# A nanobody against a dehydrogenase, step by step

Our target, a dehydrogenase or one domain of it: MSTDPRVALSVLISCLEEHLSAVAANRGARDASVSAAFLAVADSYEEYEDALYESYAEFLPLTVADEDDDDDPYDPDGLNDGGGN

Our starting nanobody, numbered sequentially along its chain: QVQLQESGGGLVQAGGSLRLSCAASGRTDRLRKMGWFRQAPGKEREFVAAVRLKGGTTYYADSVKGRFTISRDNAKNTVFLQMNSLKPEDTAVYYCAGRVLTFDSEYQGYREYWGKGTQVTVSS

The two are predicted to dock like this:
């Protein structure tokens, strides 16, 4: 059973605020604190996706870059069921 | 960076079962989600099932709920699709897909990698 969606959302919001703070403090080169905050956003976003699906069967939009050798010309939301076509 | 290899496709009669496998190799340390799509002739590729590798949450298209089960082998970056009660409508090429989190100096975000597909044919 995944985390309660409200709790997962709260964590995601905190991670986004930390990421913004790290970016604002950075002097133009990507550094370790920005990279760590980016990963925390990804982790918390994925927890929120799971919680939302488990509780409500609801999906979030996601844009995903295709790889060069992929022969499918259109799949903007890959493994997220909500992006289908 | 990531290679996906499907296996287990074939010909089966309606009502039968097949088990598909997909093994991921290469840079799998940032692999976040794996799953299956399918494409029948003349149709768009459609989502079938997925599993988030951290936490294990599973997702299913409505058309396969109760008949298909996605699972993973924790030791091997391998996912399986157990397909039961197969129908002629399930006939398609089944593609494994993997979602990888990428962050380097040129790109930050998710990328999807795809296998070459395996044919599943369900005869009447």
């Amino acid at each position: 059973m995944s985390t309660d969606p409200r709790v997962a959302l709260s964590v995601l919001i905190s991670c986004l605020e930390e990421h913004l703070s790290a970016v604002a403090a950075n002097r133009g080169a990507r550094d370790a604190s920005v990279s760590a905050a980016f990963l925390a956003v990804a982790d918390s976003y994925e927890e929120y996706e799971d919680a939302l699906y488990e509780s409500y069967a609801e999906f979030l939009p996601l844009t995903v870059a295709d790889e060069d050798d992929d022969d499918d010309p259109y799949d903007p939301d890959g493994l997220n069921d909500g992006g289908g076509n | 960076q990531v290679q996906l290899q499907e296996s287990g496709g074939g010909l089966v009669q309606a009502g039968g079962s097949l088990r598909l496998s997909c093994a991921a190799s290469g840079r799998t340390d940032r692999l976040r989600k794996m799953g299956w799509f399918r494409q029948a002739p003349g149709k768009e590729r459609e989502f079938v099932a997925a599993v988030r590798l951290k936490g294990g949450t599973t997702y299913y298209a409505d058309s396969v709920k109760g008949r298909f089960t996605i699972s993973r082998d924790n030791a091997k970056n391998t996912v399986f699709l157990q397909m039961n009660s197969l129908k002629p409508e399930d006939t398609a090429v089944y593609y494994c897909a993997g979602r990888v989190l990428t962050f380097d100096s040129e790109y930050q975000g998710y990328r999807e990698y795809w296998g070459k597909g395996t044919q599943v044919t369900v005869s009447s």

Every structure here was computed rather than measured, and every verdict on binding is a prediction drawn from the modeled interface.

## T57V and Q108H

We began with T57V in CDR2 and Q108H in CDR3, and their predicted effect on binding was positive. Threonine had hydrogen-bonded to target D50. Valine, similar in shape but nonpolar, gave up that bond and still rested against D50 and E54. Histidine kept glutamine's contact with target F38 but lost those with R30.

The pose moved too: binder Y59 gained a bond to the target's D50 backbone, while binder F37 and A97 left target L79. We could not divide the credit, and both replacements entered our incumbent, the best design so far.

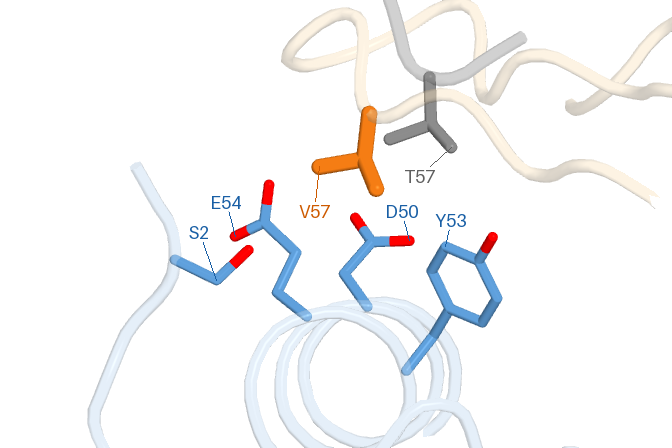
T57V near target D50, Y53 and E54, with the old side chain gray, the new one orange and target residues blue, as in all close-ups. These views use one predicted model apiece and draw its polar contacts as dashes; the description keeps to bonds found in a majority of the models.

## L101Y and G109T

With L101Y and G109T in CDR3, we had what was likely a far poorer binder than the incumbent. Leucine had nestled against F38 and A42 on a target helix, and glycine had just grazed F38. The variant could not be placed reliably, so we had no new contacts to inspect. Either larger side chain may have crowded this hydrophobic patch. We kept neither.

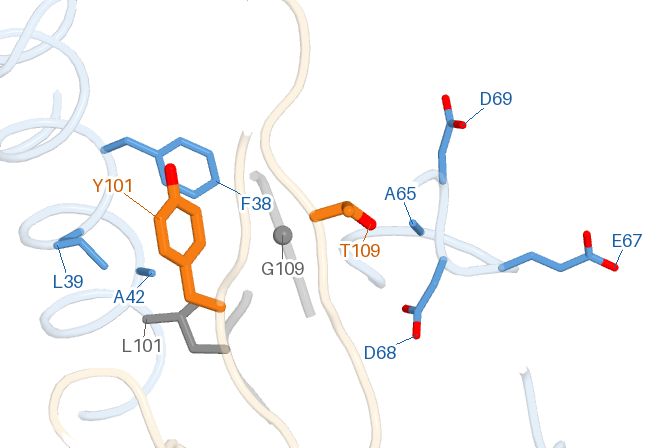
L101Y and G109T, with target residues including F38, L39 and A42.

## L101E and F103Y

L101E and F103Y, when placed in the incumbent's CDR3, shifted predicted binding very unfavorably. The original side chains had covered target F38, L39 and A42, and their successors yielded no trustworthy arrangement. Putting a charge and a hydroxyl against a nonpolar surface costs them their water, a plausible penalty, though we could not tell which mattered more. Both were dropped.

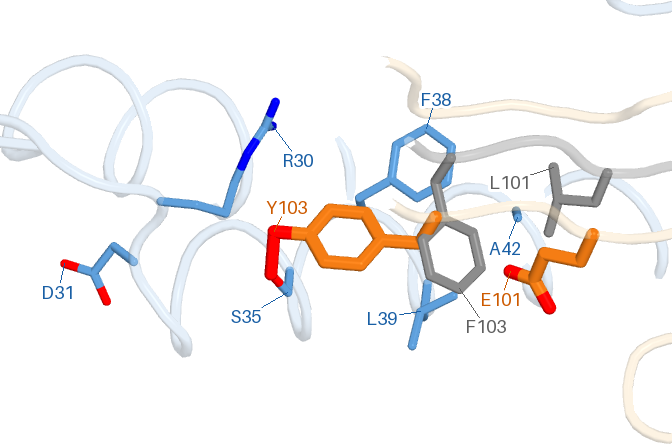
L101E and F103Y near target S35, F38, L39 and A42.

## Y59W and Y107H

According to the prediction, Y59W in CDR2 and Y107H in CDR3 made the binder worse at holding the target. Binder Y59 had done two jobs: it lay against target Y53 and F59, and it hydrogen-bonded to the D50 side chain and the backbone of E49 and D50. Binder Y107 had no lasting contact in the incumbent. The variant's placement was uncertain, but tryptophan's bulk and missing hydroxyl made it the natural suspect. The incumbent stayed.

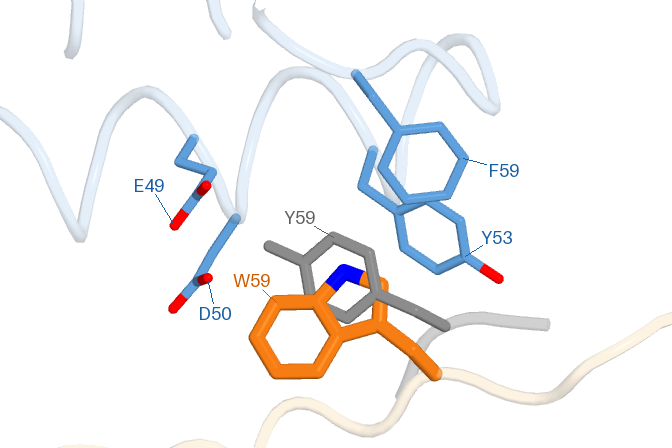
Y59W beside target E49, D50, Y53 and F59.

## Y110R

The predicted effect of Y110R, alone in CDR3, was strongly negative. Tyrosine had leaned on target Y45 and E46 and hydrogen-bonded to E46, whereas the arginine variant found no convincing pose. Now, you might expect a positive charge to suit a glutamate. Apparently charge could not substitute for a well-fitted ring and hydroxyl, and we kept the tyrosine.

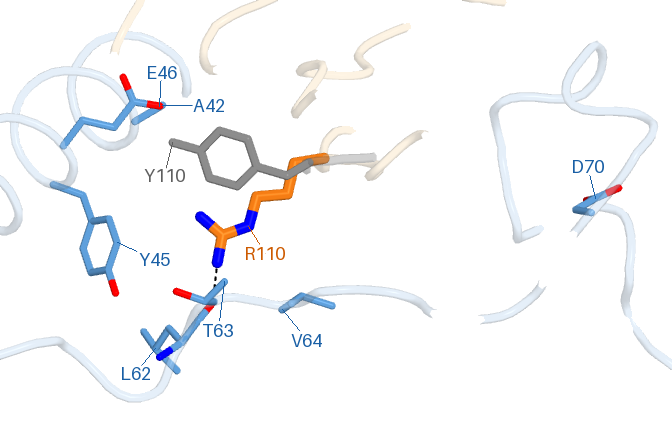
Y110R with target residues including A42, Y45 and E46.

## R52W

R52W in CDR2 gave us what was likely a much poorer binder than the incumbent. Arginine had formed salt bridges with target E46, E47 and D50. With tryptophan, the model could not settle on a complex. A bulky, rigid, largely nonpolar side chain probably fitted this acidic patch badly, and it was not retained.

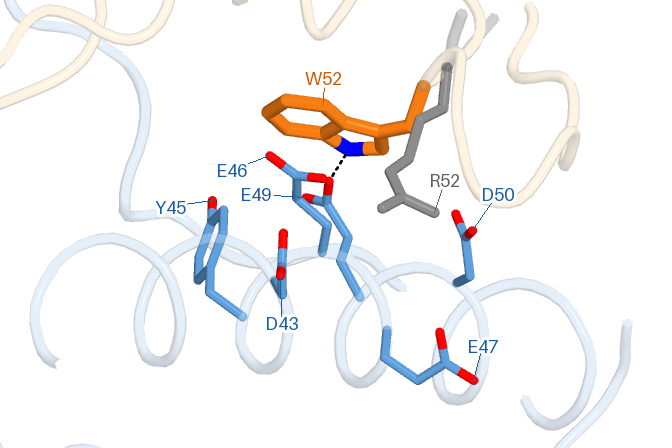
R52W near target E46, E47 and D50.

## Y59W and Y113S

Y59W in CDR2, this time placed in the incumbent with Y113S in CDR3, shifted predicted binding unfavorably. Binder Y113 had made no regular contact, while Y59 had bonded to target E49 and D50 and rested on Y53 and F59. Again the pose was unreliable. The same result with a different partner pointed toward the tryptophan, without isolating it. Neither replacement went forward.

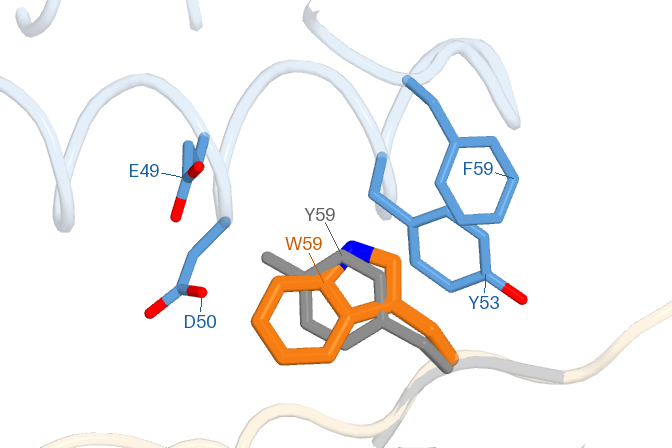
Y59W, with the variant laid onto the earlier design's pose, beside target E49, D50, Y53 and F59.

## Y110D and Y113K

According to the prediction, the CDR3 pair Y110D and Y113K made the binder far worse at holding the target. No dependable pose emerged. Since binder Y113 had not engaged the target, the likelier cause was aspartate at 110, which removed the ring from target Y45 and would have brought a negative charge toward E46. We discarded both.

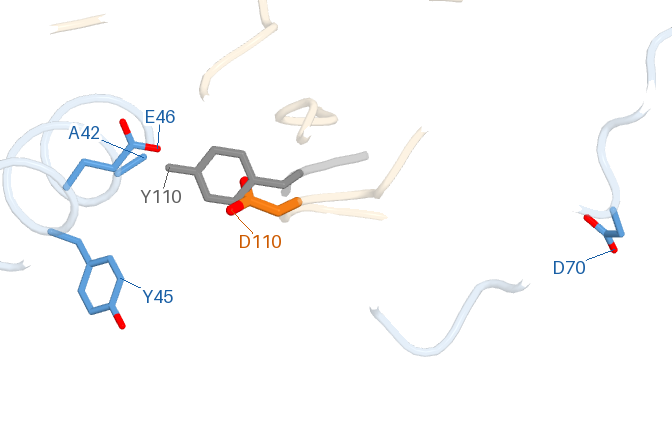
Y110D near target A42, Y45 and E46.

## R52N and E112M

For R52N in CDR2 with E112M in CDR3, the predicted effect on binding was positive. Asparagine surrendered arginine's salt bridges to target E46, E47 and D50, and instead sat against D50 and hydrogen-bonded to it. Position 112 merely went from brushing target D66 to brushing D69, as the pose shifted.

So those salt bridges were dispensable here. A compact polar group may have suited D50, or removing a glutamate may have eased repulsion from this acidic target. Both replacements joined the incumbent.

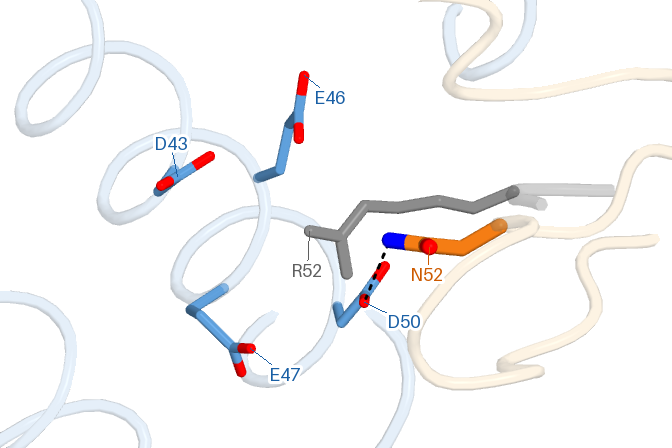
R52N near target D43, E46, E47 and D50.

## V57S and Y110F

V57S in CDR2 with Y110F in CDR3 was likely a far poorer binder than the incumbent. Serine only skimmed target D50 and E54, where valine had fitted snugly. Phenylalanine stayed against target Y45 and E46 but, lacking a hydroxyl, lost the bond to E46.

In the altered pose, binder Y59 also lost its bonds to the target backbone. New salt bridges, from binder K33 to target D50 and binder R99 to target E46, evidently did not compensate. Either replacement could have been responsible, and we kept neither.

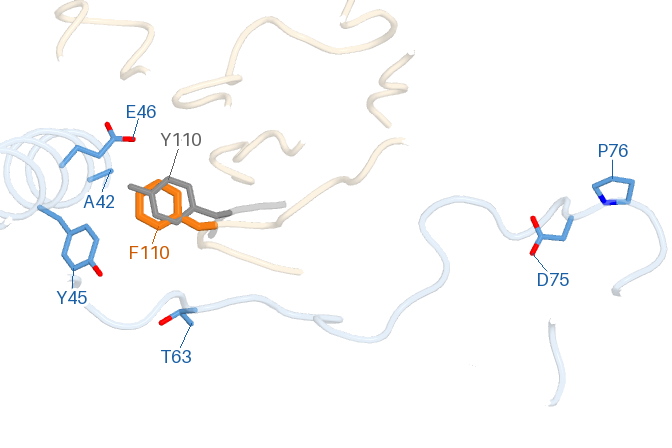
Y110F with target residues including A42, Y45 and E46.

## G35L and N52D

G35L in CDR1 and N52D in CDR2, when placed in the incumbent, left predicted binding about where it was. Leucine made glancing contact with target T63, where glycine had made nothing steady. Aspartate stayed against target D50 but traded asparagine's hydrogen bond for a negative charge close to E46 and D50. That should have been unwelcome, and the contacts did not explain the tie. The incumbent stood.

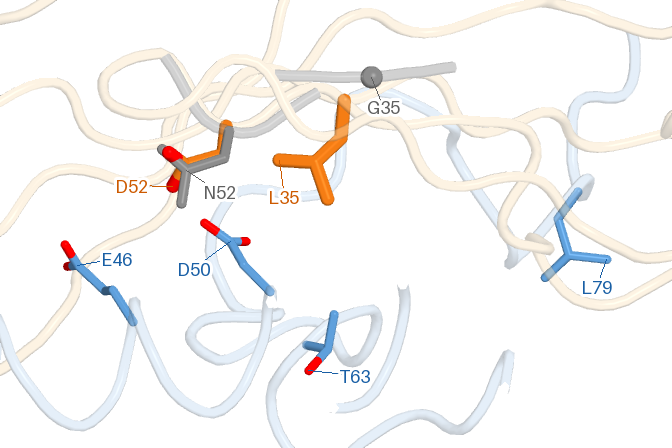
G35L and N52D with target E46, D50, T63 and L79.

## V57Y and Y110W

According to the prediction, V57Y in CDR2 and Y110W in CDR3 made the binder much worse at holding the target. Valine had fitted against target D50 and E54, and tyrosine against Y45 and E46. With both enlarged, the binder could not be positioned with any certainty. Crowding at either site was plausible, and both replacements were set aside.

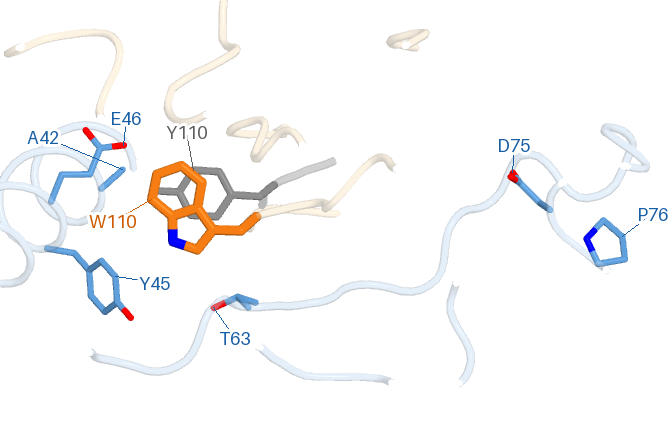
Y110W near target A42, Y45 and E46.

## Y59T

The predicted effect of Y59T, alone in CDR2, was negative. Threonine touched target Y53 and E54, but lost tyrosine's contact with target F59 and its hydrogen bonds to E49 and D50. The binder shifted and gained salt bridges, from its K33 and K54 to target D50 and D43 respectively, without recovering the loss. Together with the tryptophan variants, this suggested that the site needed tyrosine's particular shape and reach, so tyrosine remained.

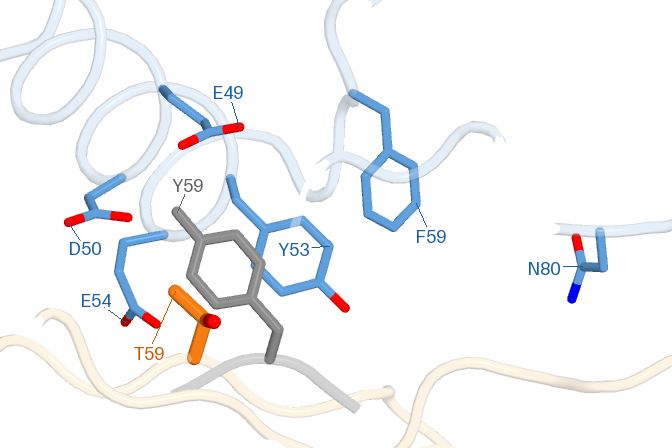
Y59T with target residues including E49, D50, Y53, E54 and F59.

## F103L and E106N

With F103L and E106N in CDR3, we likely had a better binder than the incumbent. Phenylalanine had been lying on target S35 and F38, whereas leucine settled on F38 and L39, a nonpolar match. Asparagine lightly touched target R30, where glutamate had had no stable partner.

Notice what happened nearby: as the pose adjusted, binder H108 came against target V34 and S35 and hydrogen-bonded to S35. The smaller leucine may have made room, though losing a negative charge could also have helped. Both were carried forward.

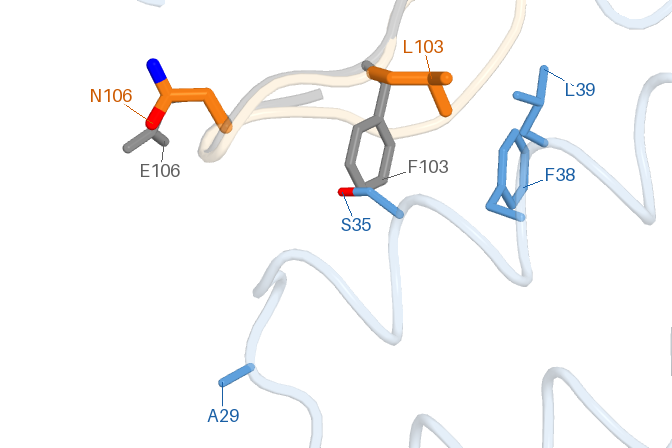
F103L and E106N near target A29, S35, F38 and L39.

## L101R and R111F

L101R and R111F, when placed in the incumbent's CDR3, shifted predicted binding very unfavorably. Binder L101 had rested on target F38 and A42, while R111 had no persistent contact. The variant gave no credible pose. Like tyrosine and glutamate before it, arginine may have been too large or too polar for leucine's place, although none was tried alone. We kept the incumbent.

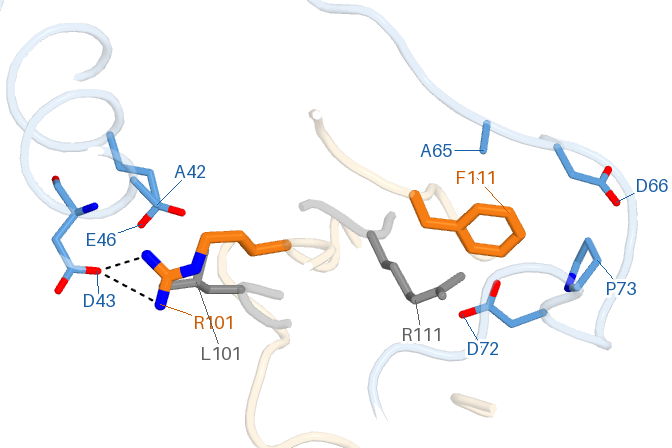
L101R and R111F with target residues including A42, D43 and E46.

## G55S

According to the prediction, G55S in CDR2 made the binder better at holding the target. Glycine had offered no steady contact, while serine hydrogen-bonded to target D50, with some movement of the pose. This replacement came alone, so it earned the credit, probably by giving the carboxylate another donor while adding little bulk. It became part of the incumbent.

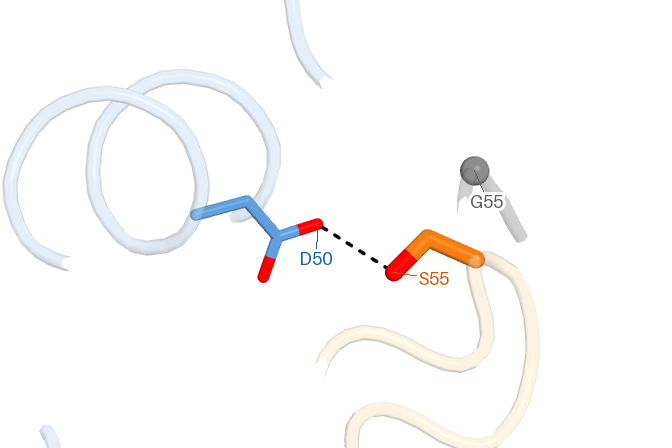
G55S beside target D50.

## Y113Q

The predicted effect of Y113Q in CDR3 was neutral. The pose moved, but neither tyrosine nor glutamine held a contact with the target. That fitted the idea that position 113 had been a bystander in its earlier pairings. The incumbent was unchanged.

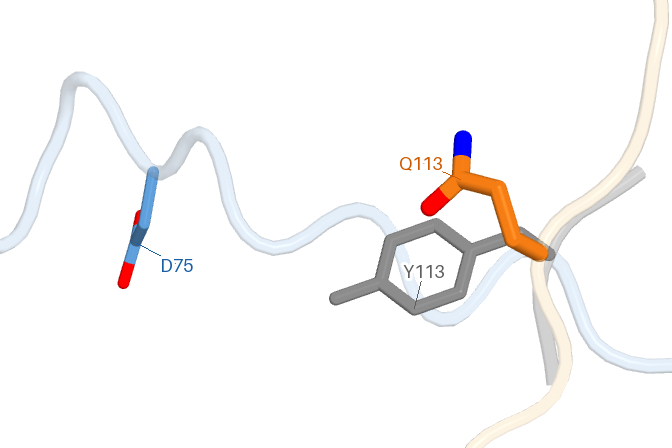
Y113Q with target D75.

## The overall best design

Our best design carried R52N, G55S, T57V, F103L, E106N, Q108H and E112M. It had a confidently modeled interface and was predicted to bind far better than the start.

Its sequence: QVQLQESGGGLVQAGGSLRLSCAASGRTDRLRKMGWFRQAPGKEREFVAAVNLKSGVTYYADSVKGRFTISRDNAKNTVFLQMNSLKPEDTAVYYCAGRVLTLDSNYHGYRMYWGKGTQVTVSS

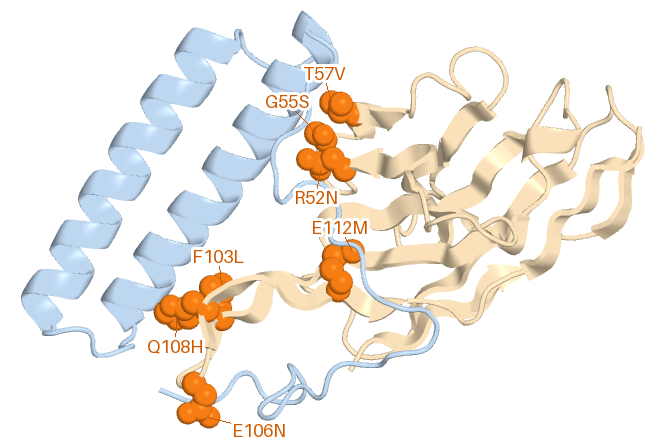
The whole final complex, with the target pale blue, the binder pale orange and side chains that differ from the start as orange spheres.

## What this target wanted

Let me leave you with what the predictions favored. On the target's hydrophobic patch of F38, L39 and A42, they favored leucines at binder 101 and 103, with binder H108 alongside bonding to target S35. They favored tyrosines at binder 59 and 110, each combining ring packing with hydrogen bonding, the first around target E49, D50, Y53 and F59, the second at Y45 and E46. Around target D50, they favored small donors, binder N52 and S55, beside a compact V57.

Binder R32, K33 and R99 supplied salt bridges to target D43, E46 and E49, and framework F37 and F47 rested on target V64, though none of these was varied. Position 113 tolerated glutamine.

The predictions argued against tryptophan at 52, any tested substitute for the tyrosines at 59 and 110, and, less conclusively, larger or charged residues at 101 and serine or tyrosine at 57. Even on this acidic target, they favored well-fitted packing and well-placed hydrogen bonds over simply adding positive charge.